# Antibody variants against a Methanobacteriaceae protein adenylyltransferase

Our target is a protein adenylyltransferase from Methanobacteriaceae: MQVLDLIKEHEQEIKDKYSVTKIGVFGSYARGEEKESSDVDVLVEFDEATYHNFIELIFFLEKLLDKKVDLVTTTGLSPYMKPTVEKEVLWCE

Here is our starting antibody Fv, with VH and VL each numbered sequentially: VH: EVQLVQSGAEVKKPGSSVKVSCKASGGTLRNVFISWVRQAPGQGLEWMGVIGPGQGLINYAQKFQGRVTITADESTSTAYMELSSLRSEDTAVYYCARDIRFSHAFDYWGQGTLVTVSS VL: NFMLTQPHSVSESPGKTVTISCTRSSGSIGDEPVQWYQQRPGSAPTTVIYEDDKRPSGVPDRFSGSIDSSSNSASLTISGLKTEDEADYYCQSFDVSADSLVFGGGTKLTVL

Every structure and every effect on binding that we discuss is a computed prediction, not a measurement.

## Design 1: VH F102P

Should the binder carry VH F102P, its predicted affinity falls. In the starting design, our first template, this CDR-H3 phenylalanine lies against I55, I58, F59 and E62 on a target helix. With proline, we get no reliable structure of the complex. Proline removes the aromatic ring and constrains the backbone, and either could be responsible. We keep the template.

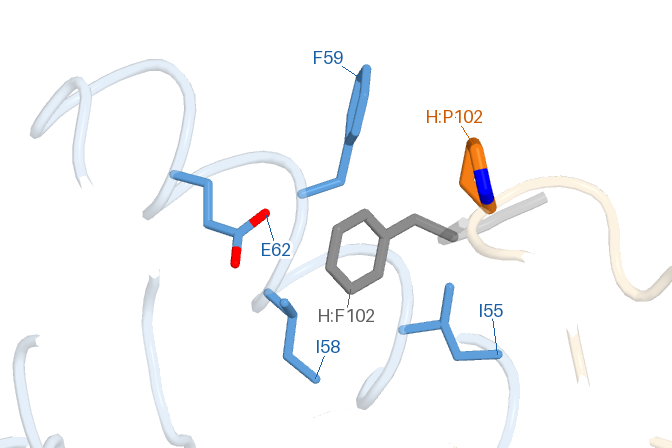
VH F102P, with the old side chain in gray, the new one in orange, and target I55, I58, F59 and E62 in blue. Only one of the repeated predictions is pictured each time, with dashes for its possible hydrogen bonds; the discussion ignores those that don't recur across predictions.

## Design 2: VH F33L

The VH F33L mutant is expected to bind more avidly than the template. In CDR-H1, phenylalanine touches target Y51, F54, I55 and I58, while leucine keeps only Y51 and I55. Meanwhile, CDR-H2 rearranges its contacts. VH P53 leaves target F54 and VH L57 leaves target T50, but VH Q55 settles against target F54 and hydrogen bonds to the backbone of target L71 and T73. The smaller side chain may let that loop reach the target's strand. This becomes our template.

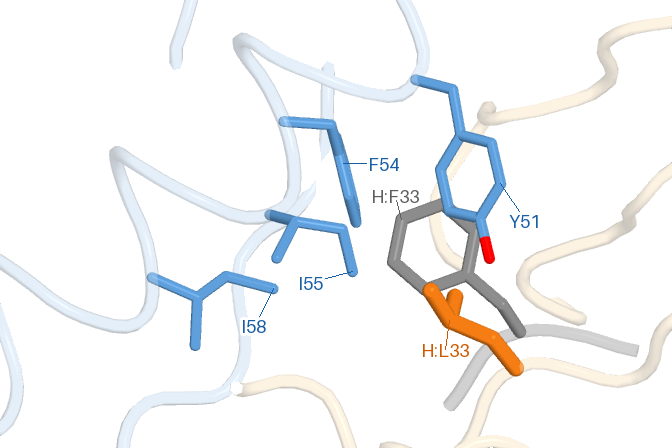
VH F33L beside target Y51, F54, I55 and I58.

## Design 3: VH G56Q

When VH G56Q is introduced into the template, predicted binding is greatly weakened. This CDR-H2 glycine only grazes target T73 and G76, and with glutamine the antibody cannot be placed with confidence. Perhaps there is little room for a side chain, or the loop needs a backbone shape that glycine adopts most easily. The glycine stays.

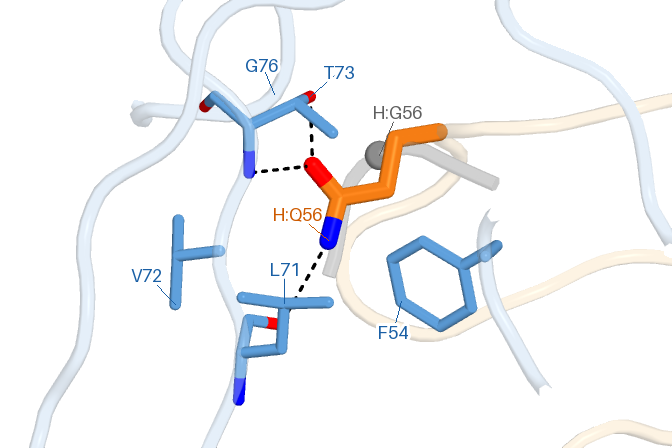
VH G56Q with target F54, L71, V72, T73 and G76.

## Design 4: VL F94Y

Our model estimates that VL F94Y sharply diminishes binding. The phenylalanine, in CDR-L3, rests against target Y51 and H52. Tyrosine adds just a hydroxyl, yet no dependable binding mode emerges. A polar group is costly to bury without a partner, which may be the trouble here. We leave the template alone.

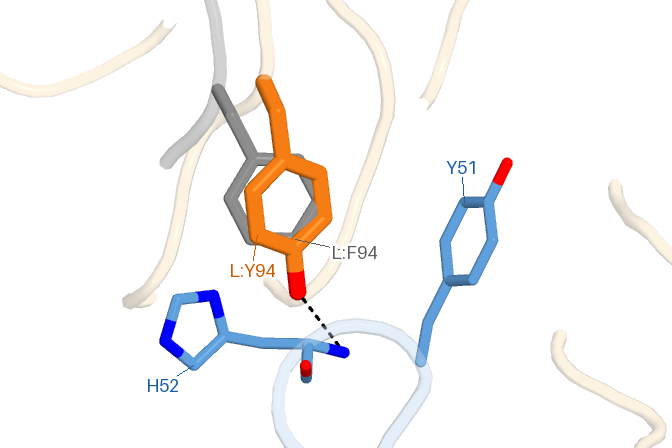
VL F94Y next to target Y51 and H52.

## Design 5: VH G56R

Should the binder carry VH G56R, its affinity is predicted to fall steeply. Where glycine brushes target T73 and G76, we now have a long, positively charged side chain, and the complex becomes too uncertain to read. As with glutamine, crowding or loop strain is plausible. We set this mutation aside.

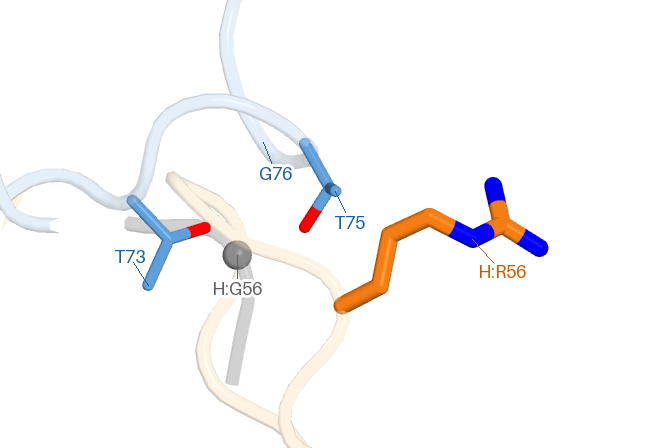
VH G56R near target T73, T75 and G76.

## Design 6: VH G56T

The VH G56T mutant is expected to bind far less avidly than the template. Again, glycine's light touch on target T73 and G76 gives way to an uncertain complex. Threonine is short and neutral, so length and charge alone seem not to explain the losses at this position. We retain glycine.

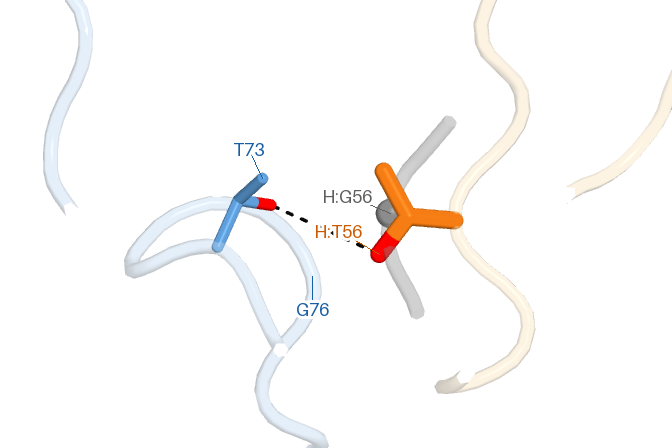
VH G56T alongside target T73 and G76.

## Design 7: VH H104T

When VH H104T enters the template, modelled binding improves. The CDR-H3 histidine contacts target Y51 and I55, whereas threonine contacts only Y51. The contacts alone do not explain the gain, although a compact side chain might be easier to accommodate against this helix than a polar ring. We carry it forward with VH F33L.

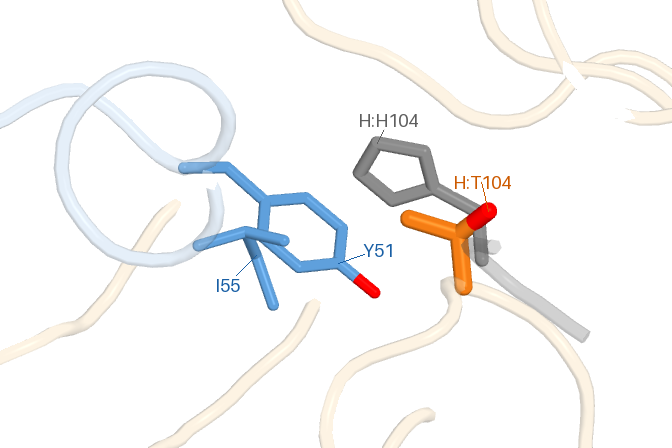
VH H104T with target Y51 and I55.

## Design 8: VL D99R

Our model estimates that VL D99R greatly diminishes binding. This CDR-L3 aspartate sits against target T50 and Y51 and hydrogen bonds to the backbone of target Y51 and H52. Notice that a helix begins there, and the exposed amides at a helix's start generally welcome a carboxylate. Arginine reverses the charge and cannot accept those bonds, which may be why it yields no trustworthy complex. The aspartate stays.

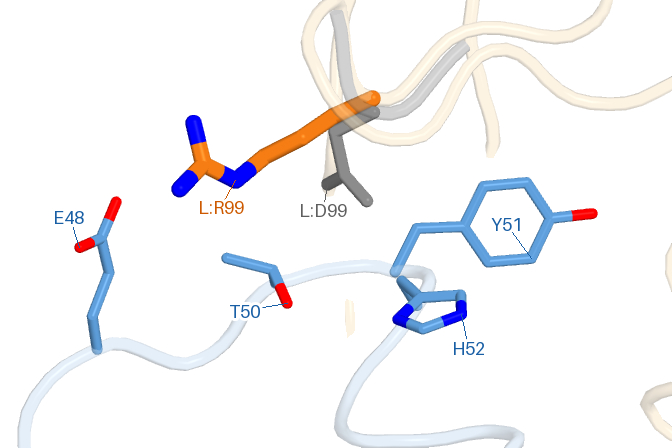
VL D99R laid onto the earlier design's pose, with target E48, T50, Y51 and H52.

## Design 9: VH F102Y

Should the binder carry VH F102Y, its computed affinity rises. In the current template, this CDR-H3 phenylalanine reaches only target I58, while tyrosine spreads across target I55, I58 and F59. Taken with the proline result, this suggests that the helix's hydrophobic face rewards a broad aromatic ring. We see no hydrogen bond from the new hydroxyl to the target. The mutation joins VH F33L and VH H104T in the template.

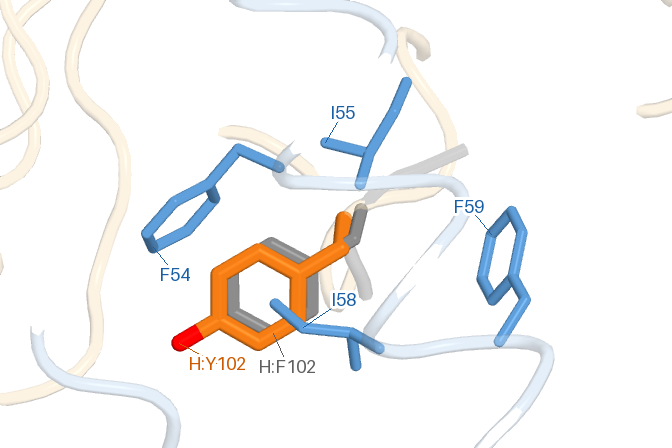
VH F102Y beside target F54, I55, I58 and F59.

## Design 10: VL D99T

The VL D99T mutant is predicted to bind much less avidly than the template. Threonine still touches target Y51 and H52, but loses aspartate's hydrogen bonds to their backbone and its contact with target T50. The antibody also shifts: VH N31 lets go of target D70, and VH W47 of target Y51. New contacts, including VL P33 with target F59 and VL F94 with target I55, do not compensate. We infer that the carboxylate helps hold the antibody in position, and we keep it.

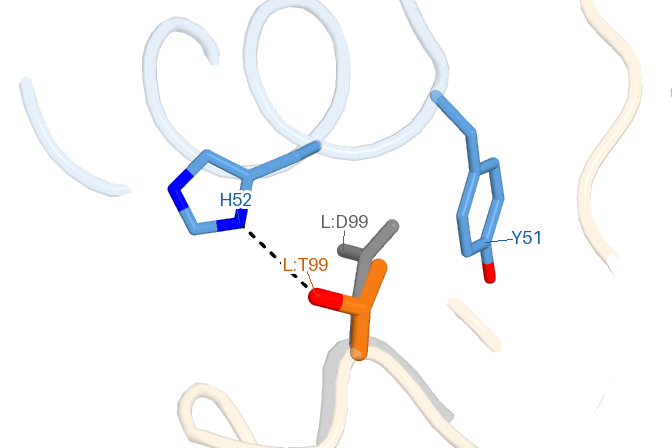
VL D99T, with the old binder laid onto the new pose, near target Y51 and H52.

## Design 11: VL F94Y

When VL F94Y is introduced into the present template, predicted binding is severely weakened. This time we have a structure to inspect. Tyrosine keeps phenylalanine's contact with target Y51 but loses target H52. Elsewhere, VH T104 picks up target I55, and VH Q55 loses its hydrogen bond to target L71. The hydroxyl seems to fit poorly in both backgrounds, so phenylalanine remains.

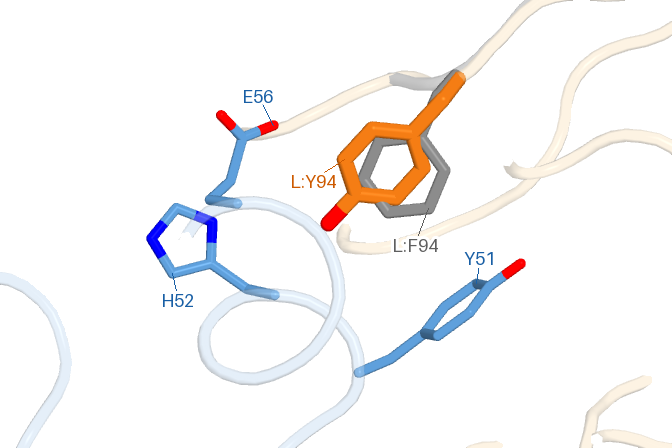
VL F94Y, with the old binder laid onto the new pose, near target Y51, H52 and E56.

## Design 12: VH L57I

Our model estimates that VH L57I diminishes binding. This CDR-H2 leucine spans target Y51 and F54, while isoleucine reaches only F54. Hydrogen bonds from VH N31 to target D70 and from VH Q55 to target L71 also disappear, as does a close approach of like charges between VH R101 and target K68. Branching nearer the backbone probably gives a poorer shape for covering both rings. The template is unchanged.

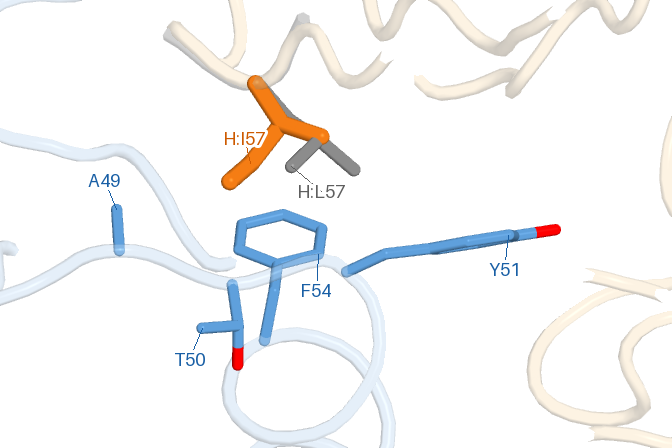
VH L57I with target A49, T50, Y51 and F54.

## Design 13: VH G56S

Should the binder carry VH G56S, its affinity is expected to drop sharply. Glycine only skims target T73, T75 and G76. Serine presses against target F54, V72 and T73 and forms hydrogen bonds with target L71 and T73. But its neighbor, VH Q55, loses its packing on target F54 and its bonds to the backbone of target L71 and T73. Even a small side chain apparently disturbs how this loop sits, so we stay with glycine.

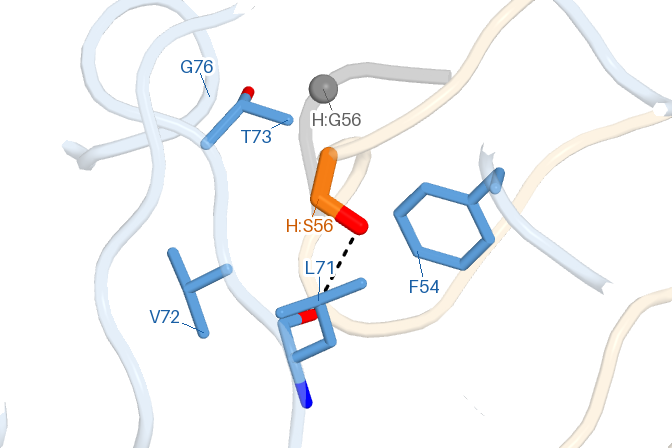
VH G56S among target F54, L71, V72, T73 and G76.

## Design 14: VH L57Q

The VH L57Q mutant is predicted to bind far less avidly than the template. Glutamine retains leucine's contact with target F54 but gives up target Y51, and VH Q55 loses its bond to target L71. A polar amide is probably a poor substitute for hydrocarbon against these aromatic rings. We keep leucine.

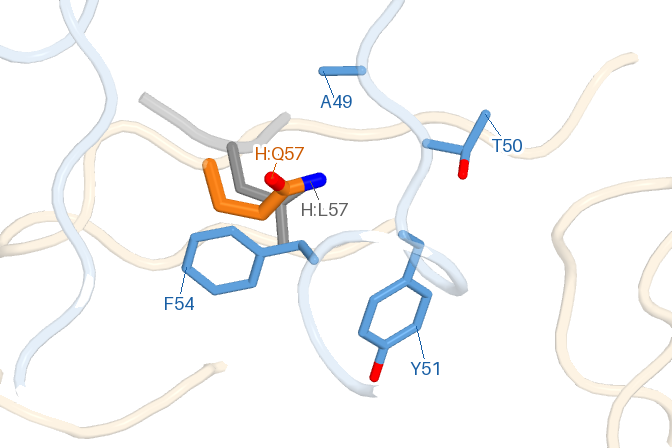
VH L57Q near target A49, T50, Y51 and F54.

## Design 15: VH L57Y

When VH L57Y goes into the template, computed binding is greatly weakened. Tyrosine keeps target Y51 and F54, adds target A49 and T50, and hydrogen bonds to the backbone of Y51. The VH G56 backbone gains a bond to target T73, while VH N31 loses its packing on target D70 and VH Q55 its bond to target L71. These contacts do not readily explain so large a loss, though burying the hydroxyl may cost more than its bond repays. The template stands.

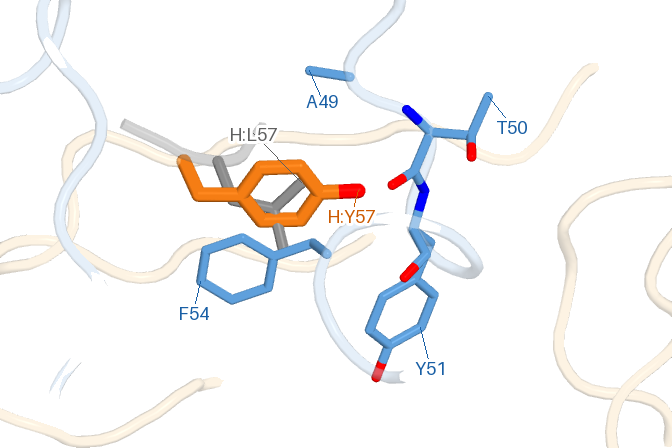
VH L57Y beside target A49, T50, Y51 and F54.

## Design 16: VH L57F

Our model estimates that VH L57F leaves binding essentially unchanged. Phenylalanine covers target Y51 and F54, as leucine does, and adds target T50. VH G56 gains a backbone bond to target T73, and VH Q55 trades its hydrogen bond to target L71 for packing. Every replacement of VH L57 loses that bond, so it cannot explain their different outcomes. The comparison with tyrosine instead points to the hydroxyl as a liability. With no gain, leucine stays.

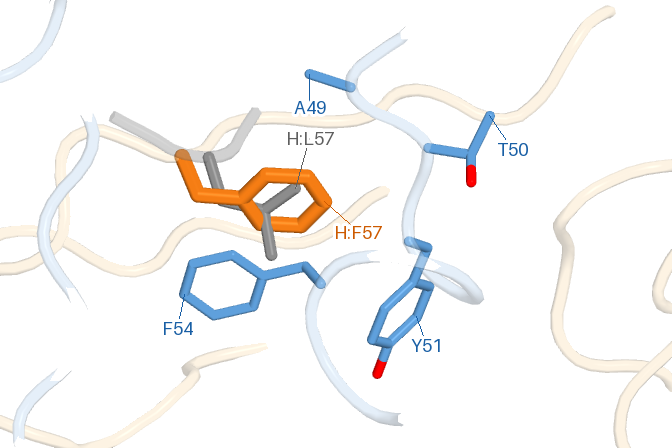
VH L57F alongside target A49, T50, Y51 and F54.

## What the target wants from a binder

The best of the series is design 9, which carries VH F33L, VH H104T and VH F102Y and is predicted to bind far better than the start, with a confidently modelled interface.

Here is its sequence: VH: EVQLVQSGAEVKKPGSSVKVSCKASGGTLRNVLISWVRQAPGQGLEWMGVIGPGQGLINYAQKFQGRVTITADESTSTAYMELSSLRSEDTAVYYCARDIRYSTAFDYWGQGTLVTVSS VL: NFMLTQPHSVSESPGKTVTISCTRSSGSIGDEPVQWYQQRPGSAPTTVIYEDDKRPSGVPDRFSGSIDSSSNSASLTISGLKTEDEADYYCQSFDVSADSLVFGGGTKLTVL

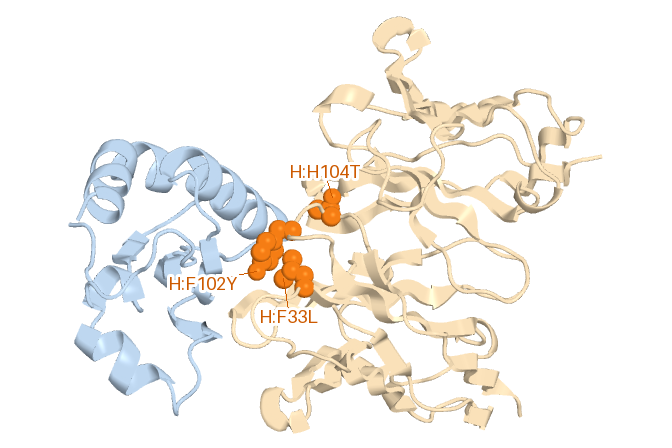
The whole final complex, with the target in pale blue, the binder in pale orange, and side chains that differ from the start as orange spheres.

The modelled interface centers on target Y51. VH W47, VH V50, VH L57, VH N59, VL F94 and VL L101 surround it, and VH D99 hydrogen bonds to it. Farther out, VH N31 bonds to target D70 and VH R101 forms a salt bridge with target E62, though no mutation tests either directly.

The predictions favor nonpolar side chains of suitable shape at this center: phenylalanine at VL 94, and leucine or phenylalanine at VH 57. They favor aspartate at VL 99 to meet the start of the target helix, tyrosine at VH 102 to cover its hydrophobic face, and the smaller leucine and threonine at VH 33 and VH 104. They also favor glycine at VH 56, next to where VH Q55 holds the target's strand.

They disfavor every side chain tried at VH 56, proline at VH 102, arginine or threonine at VL 99, tyrosine at VL 94, and isoleucine, glutamine or tyrosine at VH 57. Against this target, added contacts alone are a poor guide to predicted binding.